# Design review: a minibinder against a DjlA N-terminal domain protein

The target was a co-chaperone DjlA N-terminal domain-containing protein from Alteromonadaceae, possibly a single domain of it. The site combined the target's largely hydrophobic N-terminal helix with a neighboring surface rich in acidic side chains.

Target sequence: MLKALKEFLQATLETSSEGELPNVELAATTLLVQLSQSDNQQSNAENAVILRKIKRLFELDDKEAENLFLQAQTQANQAISVFDFTRHVKELDYQLRYQFTEALWKVAYADGVIDPQEEALIRQVSDLIYLSHSDFLKAKMSAQPSA

Starting binder, 94 residues: SRRARILAEAERLAARIKALIRNPELLRKFDRYFRMFARPQLSDSQKRYYAYQAALVLLEVYEEINAGKYTPDDAEELLALIEGMGEAFLRWFQ

Predicted starting complex, target first:
């Protein structure tokens, strides 16, 4: 009768302060969308990078990635700040936090030129998720187009 | 250690569950969520999120069992494995 499974589901909901668990995948994707919106020109190139990176970060198929992106777009359009999303991303292991920061840089480089507002946002997010400064720079260099 | 033994049991259960799930969408979702749960160094908060998502997929598998989509032998084995996974999750988070 699935007593233990149902008990786990019930106990997990009772542990949540709002009756909902934090959705780290949505939070991370929303930050990527917010970055793409920071220069007022969310482009198809940036969207393609976002979809590709969330598939890799969270091992999603195409349908899952598209659904997550649409939810993130809605949340980004309604959001007031980045702080609520960074608090979920910082709970990922360090490897995933590094890969996420690289994804931020890849989105910023999608149009070839990073503007100062995009770099400032990536620095703020990287600091809030406790990525080291050396790995912040390493992720930037790794994401740059080949010269 | 206690958590290493719980994880080893959960991994054993997950392997058998994945061998029996007939719905490929549910199989892929369970596999992904369980692998995320099993990642070293995720916080307990993040592990709980992924365990919860995996458990929801297993509840959908249970509904397919009730709908007659499995043989009686496979249904009996899956039910025992799903309950064992629920026990493993409870023990992991106490």
């Amino acid at each position: 009768m699935l007593k233990a499974l149902k008990e786990f589901l019930q106990a997990t909901l009772e542990t949540s302060s709002e009756g909902e668990l934090p959705n780290v995948e949505l939070a991370a994707t929303t930050l990527l969308v917010q970055l793409s919106q920071s220069d007022n020109q969310q482009s198809n190139a940036e969207n393609a990078v976002i979809l590709r990176k969330i598939k890799r970060l969270f091992e999603l198929d195409d349908k899952e990635a598209e659904n997550l992106f649409l939810q993130a777009q809605t949340q980004a359009n309604q959001a007031i700040s980045v702080f609520d999303f960074t608090r979920h991303v910082k709970e990922l292991d360090y490897q995933l936090r590094y890969q996420f920061t690289e994804a931020l840089w890849k989105v910023a480089y999608a149009d070839g030129v990073i503007d100062p507002q995009e770099e400032a946002l990536i620095r703020q997010v990287s600091d809030l998720i406790y990525l080291s400064h050396s790995d912040f720079l390493k992720a930037k260099m790794s994401a740059q187009p080949s010269a | 250690s206690r958590r290493a033994r719980i994880l080893a049991e959960a991994e054993r259960l997950a392997a058998r569950i994945k061998a029996l799930i007939r719905n490929p969408e549910l199989l892929r979702k369970f596999d992904r969520y369980f692998r995320m749960f099993a990642r070293p160094q995720l916080s307990d908060s993040q592990k709980r999120y992924y365990a919860y998502q995996a458990a929801l997929v297993l509840l959908e598998v249970y509904e397919e069992i009730n709908a007659g989509k499995y043989t009686p032998d496979d249904a009996e084995e899956l039910l025992a494995l799903i309950e064992g996974m629920g026990e493993a999750f409870l023990r992991w988070f106490q």

All structures and outcomes here were computed rather than measured, so every statement about binding is a prediction from a modelled interface.

At the start, binder helices 3 and 4 lay against target L2, A4, L5, F8 and L9. Binder helix 2 presented arginines to target E25, E59, D61 and E64, while the following loop and the beginning of helix 3 met the target around E91 and D93. Each trial was built on the current lead, the best design up to that point, and compared with it.

## Helix 2 and the flank of helix 4

Trial 1 combined R28F, L79E and E87P, and it scored below the starting design, which remained the current lead. Binder R28 had formed salt bridges with target D61 and E64 and a hydrogen bond to the backbone of target E59. Phenylalanine still rested on that patch but could make none of those bonds. Binder position 79 stayed peripheral, and P87 kept contact with target A4, although binder E83 lost its hydrogen bond to the backbone of target K3. Lost charge pairing and a proline within a helix were both plausible causes.

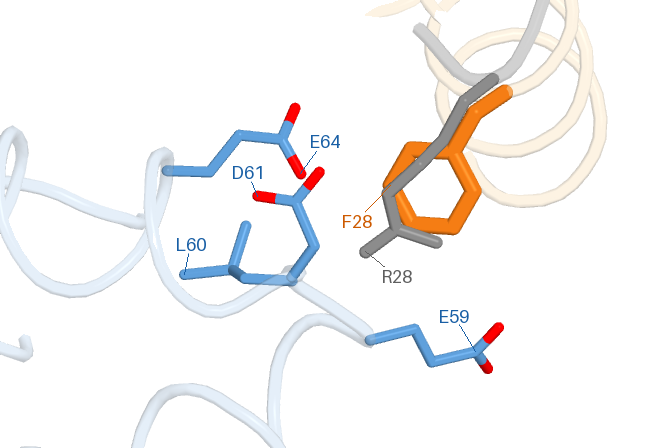
R28F beside target E59, D61 and E64, with the old side chain in gray, the new one in orange and target residues in blue. Here and below, any dashes link polar atoms that lie close in one sampled model; the text follows the consensus of the predictions, so the two can differ.

Trial 2 made the single edit M36F, and predicted binding was stronger. The methionine had only grazed target F58 and L96, whereas the phenylalanine settled against target F58 and E59. A broad, rigid ring probably covered this hydrophobic spot better than a flexible chain. M36F was carried forward.

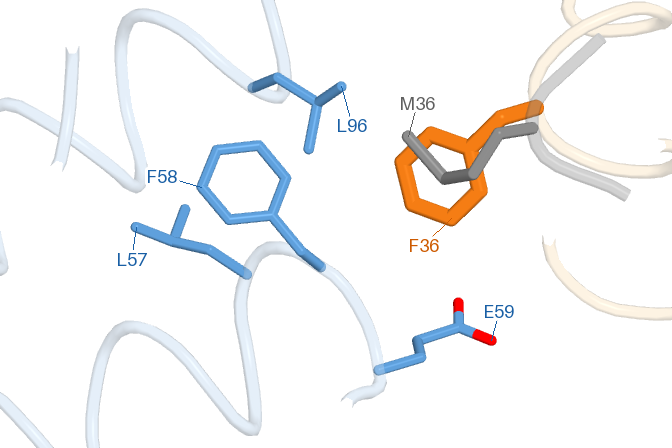
M36F with target L57, F58, E59 and L96.

In trial 3, L79I, I82F and F89Y together left predicted binding about the same, and none was kept. Binder I79 remained at the fringe, near target M1 and L2. Position 82 retained target L2 but gave up L5, and Y89 lay against target F8 as phenylalanine had. The bulkier side chains thus found no new partners.

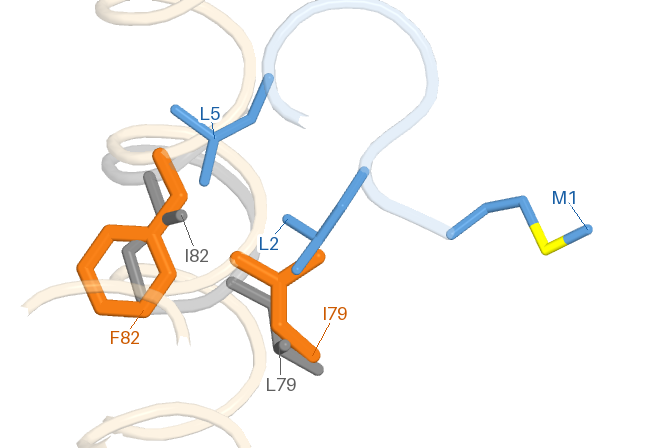
I82F and L79I near target M1, L2 and L5.

## Helix 3 and the contacts along the acidic surface

Trial 4 introduced R39E, Y52V and L56Y. The modelled interface deteriorated sharply, and the edits were dropped. Binder R39 had paired with target D93 and leaned on L96; glutamate instead put a negative charge beside that aspartate. Binder Y52 had stretched across target L9, T12, L13 and L21, while the shorter valine picked up F8 but no longer reached L13 or L21. Binder Y56 preserved the contact with target L9. Repulsion and reduced coverage were the likely costs, in unknown shares.

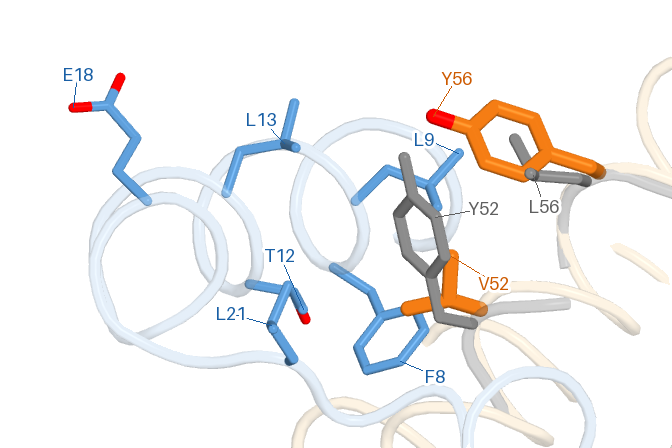
Y52V and L56Y with target F8, L9, T12, L13 and L21.

Trial 5, comprising F36V, Y62V and E87R, scored far below the current lead and was set aside. Binder V36 had no stable contact with the target, so the ring's packing against target F58 and E59 was gone. Binder V62 and R87 still met target L2 and A4, respectively. Elsewhere, binder A55 and L58 came away from target L5, and binder L42 from target L92. The result fitted a need for a large side chain at position 36, though the other edits may have contributed.

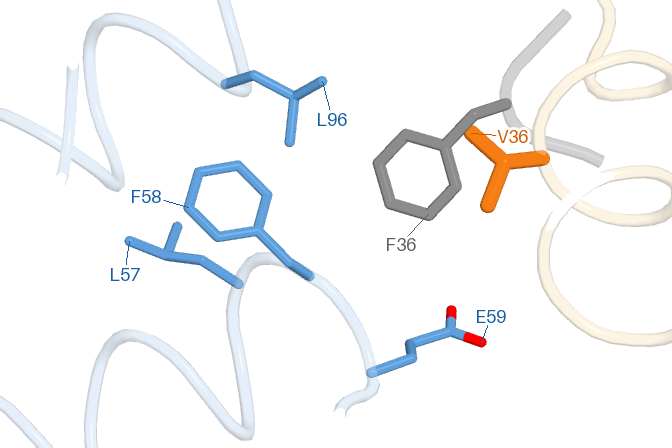
F36V near target L57, F58, E59 and L96.

With R32M, Y50F and A51Q in trial 6, predicted binding was far weaker, and the current lead stood. The binder could not be placed reliably on the target, leaving only the old contacts to interpret. Binder R32 had made a salt bridge to target E25 and a hydrogen bond to the backbone of target F58. Binder Y50 had also hydrogen-bonded to E25, and binder A51 had sat against target F8. Removing the polar partners of E25, crowding F8 with glutamine, or both could have disrupted the fit.

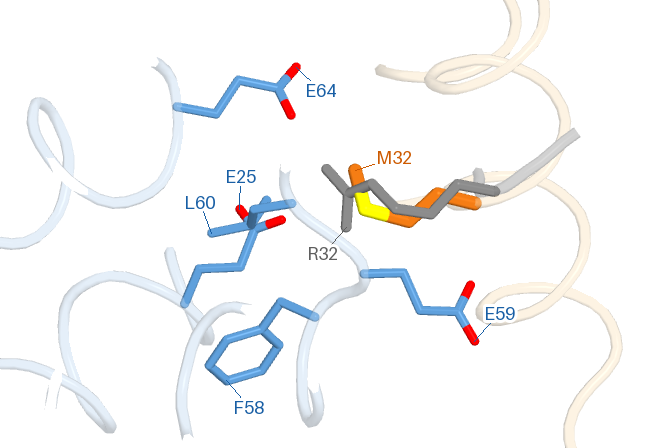
R32M with target E25, F58, E59 and L60.

## Around the target's N-terminal helix

Trial 7 tested E83D alone, which scored level with the current lead and was not adopted. Binder E83 had hydrogen-bonded to the backbone of target K3 and A4. Aspartate kept those bonds and added one to target L5, while packing against K3 lapsed, as did binder E87's contact with A4. Either carboxylate seemed suited to the exposed backbone amides at the start of a helix.

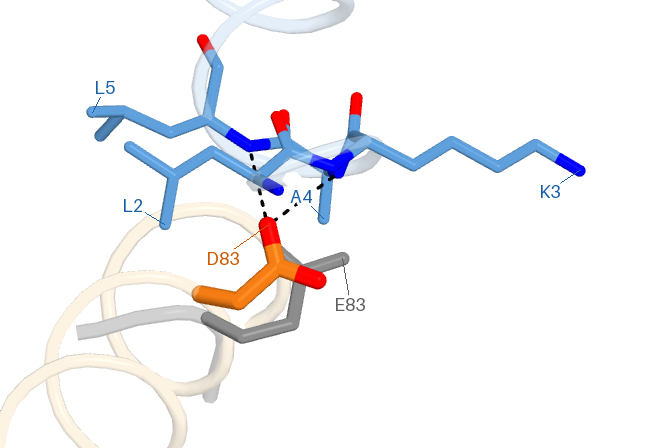
E83D beside target L2, K3, A4 and L5.

Trial 8, L56R, made no clear difference to predicted binding. Binder L56 had rested on target L9, which arginine only brushed. Close packing at this position therefore appeared dispensable, though leucine stayed in the current lead.

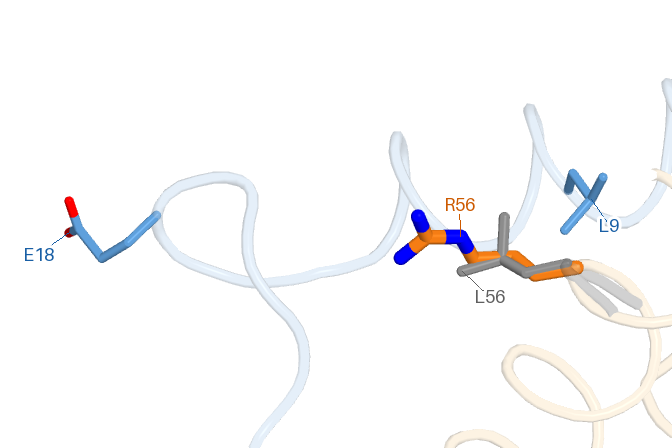
L56R with target L9 and E18.

## The patches around target E91 and F58

Trial 9 brought together Q41D, S45R and F89Y, and the modelled interface improved. Binder S45 had scarcely reached target P22; arginine lay against P22 and E91 and formed a salt bridge with the latter, despite the nearby positive charge of target R87. Binder position 41 remained marginal to target D93, and position 89 stayed on target F8. The new contacts made S45R the likeliest contributor, but no variant isolated it. All three edits entered the current lead.

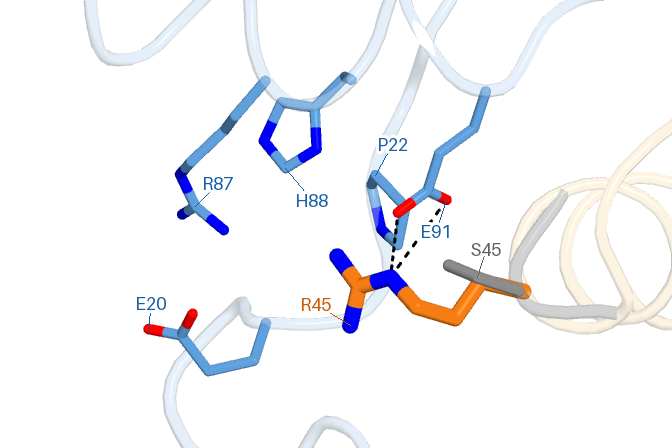
S45R among target P22, R87, H88 and E91.

Trial 10 applied F36R, Y89F and L90M, a set computed to be strongly unfavorable and not retained. Binder R36 bonded to target E25 and the backbone of F58, both already partners of binder R32, and R32 lost its salt bridge to E25. Binder K29 gained a salt bridge to target E64, but binder R28 and R39 lost packing against target D61 and L96, respectively. Binder F89 still met target F8, now also the only partner of binder M90. One reading was that the new arginine competed with R32 while sacrificing the aromatic ring.

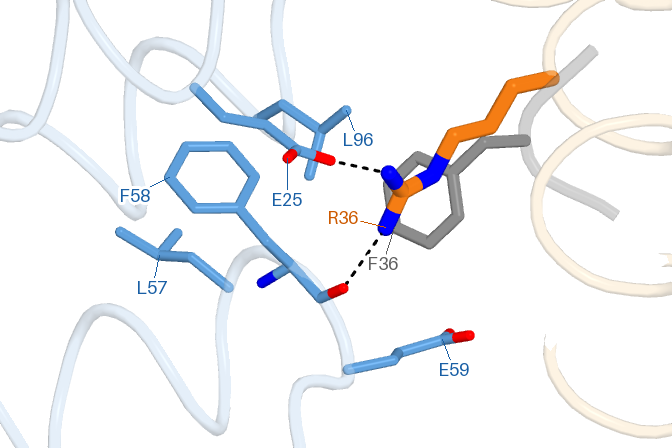
F36R with target E25, F58, E59 and L96.

## Acidic side chains beside the N-terminal helix

Trial 11 repeated E83D on the updated current lead, and predicted binding was essentially unchanged. Here both glutamate and aspartate hydrogen-bonded to the backbone of target K3, A4 and L5, and binder L79 gained a contact with target L2. The two acids again looked interchangeable, and E83 was kept.

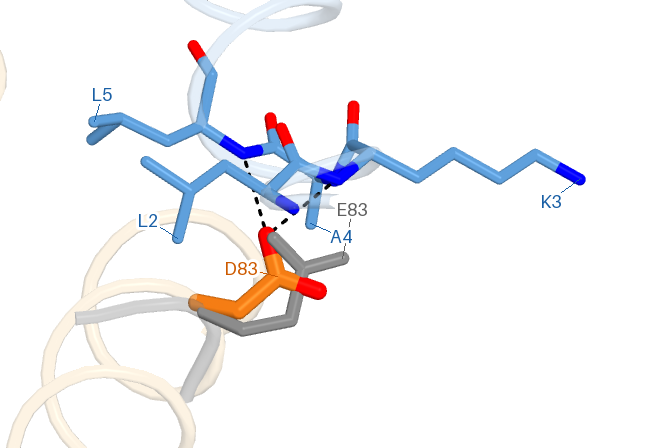
E83D near target L2, K3, A4 and L5.

The edit in trial 12, L56D, was expected to hurt binding and was discarded. Aspartate exchanged packing against target L9 for a salt bridge with target K6. Binder F36 gained contact with target L96, but binder L59 lost both target L5 and L9. Because arginine had been tolerated here, losing leucine was not a sufficient explanation. More likely, a charge held close to the backbone disturbed the adjacent hydrophobic packing, whereas arginine's long chain could carry its charge away.

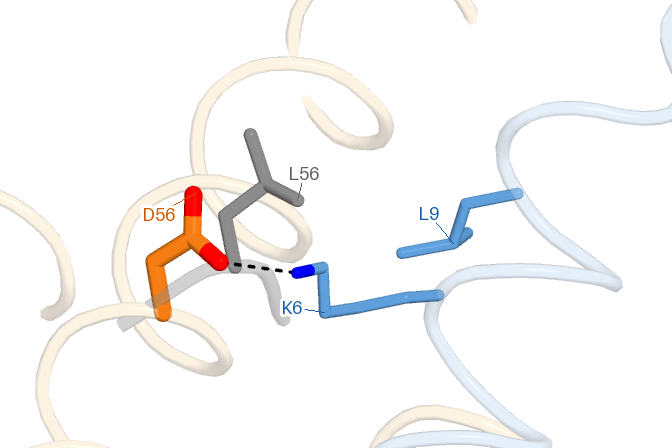
L56D beside target K6 and L9.

## The beginning of helix 3

Trial 13 changed one residue, Q46I, and scored above the current lead. Glutamine had contacted target V24 and E91 and hydrogen-bonded to E91. Isoleucine kept both contacts without the hydrogen bond, and binder L42 gained packing against target D93. A branched hydrophobic side chain probably suited V24 and the aliphatic part of E91 well enough to outweigh the lost bond. Q46I was carried forward.

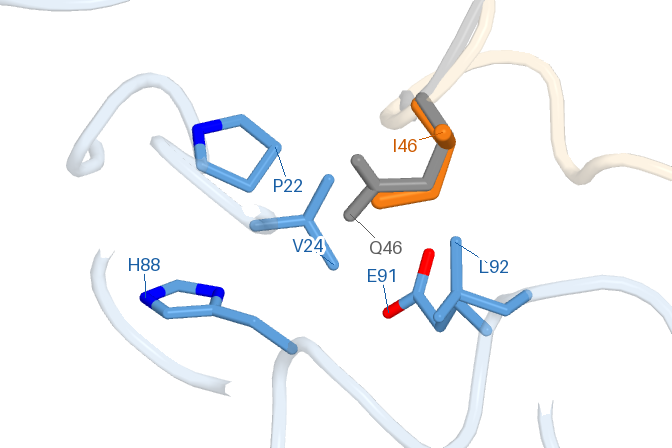
Q46I among target P22, V24, E91 and L92.

## Helix 4 opposite target A4 and E7

Trial 14 made L90G, and the modelled interface was about as good as before. Leucine had touched target A4, E7 and F8, while glycine made only glancing contact with F8. The contacts did not explain why so large a truncation cost so little. The edit was not taken up.

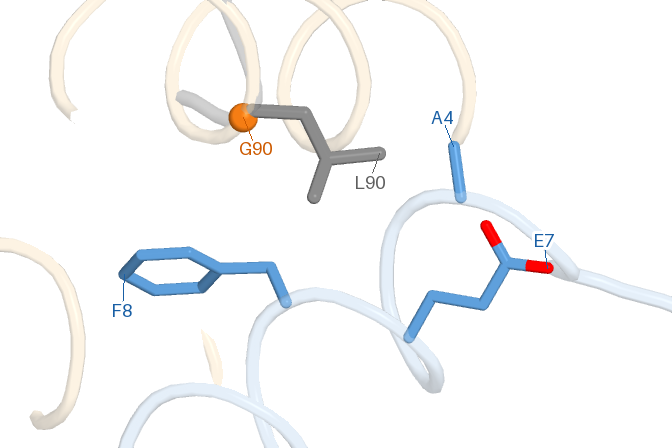
L90G with target A4, E7 and F8.

In trial 15, L90Q was computed to be roughly neutral, so leucine remained. Glutamine kept target A4 and hydrogen-bonded to target E7 but left F8, and binder I82 lost contact with target L5. Taken with the glycine result, this suggested that little depended on the side chain at position 90.

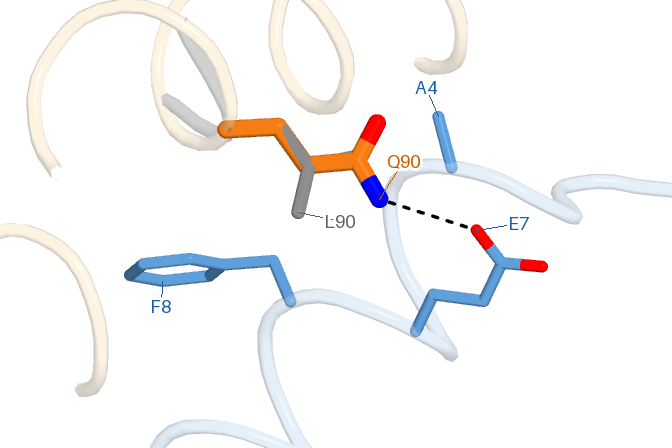
L90Q beside target A4, E7 and F8.

Trial 16 tested E87A, which scored on a par with the current lead and did not replace it. Glutamate had rested against target A4, which alanine hardly reached. That contact, which involved no charge pairing, apparently contributed little.

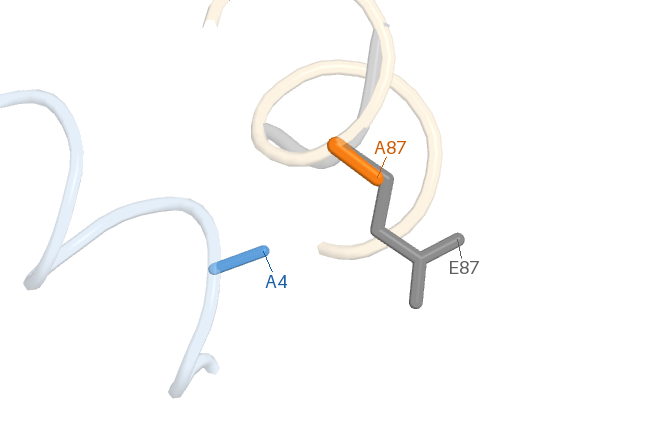
E87A next to target A4.

## The whole interface

The best design overall came from trial 13 and carried M36F, Q41D, S45R, Q46I and F89Y. Its predicted binding was far stronger than that of the starting design, and its interface was modelled with confidence.

Final binder: SRRARILAEAERLAARIKALIRNPELLRKFDRYFRFFARPDLSDRIKRYYAYQAALVLLEVYEEINAGKYTPDDAEELLALIEGMGEAYLRWFQ

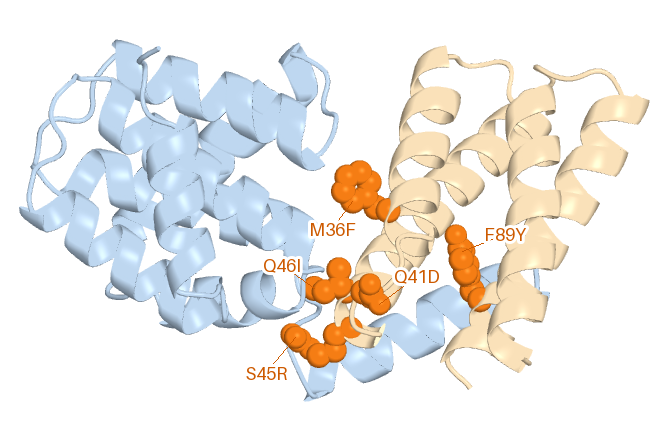
The final complex, with the target in pale blue, the binder in pale orange and side chains that differ from the start as orange spheres.

The predictions favored a binder with hydrophobic packing set among charged and polar contacts. The clearest evidence, from single edits, supported an aromatic ring at binder position 36 against target F58 and a branched hydrophobic residue at position 46 against target V24 and E91. Combined edits gave less direct support for arginines at binder positions 28, 32, 39 and 45, facing target D61 and E64, E25, D93 and E91, respectively. With the same caveat, they favored keeping binder Y50 for target E25, a small residue at 51 beside target F8, and large aromatics at 52 and 62 along the target's N-terminal stretch.

Either acid served at binder position 83, position 87 tolerated alanine, and position 90 tolerated glycine or glutamine. The predictions argued against aspartate at binder position 56 and, less directly, against an acid facing target D93, valine or arginine at 36, and proline in helix 4. New salt bridges did not ensure stronger predicted binding when existing contacts were lost around them.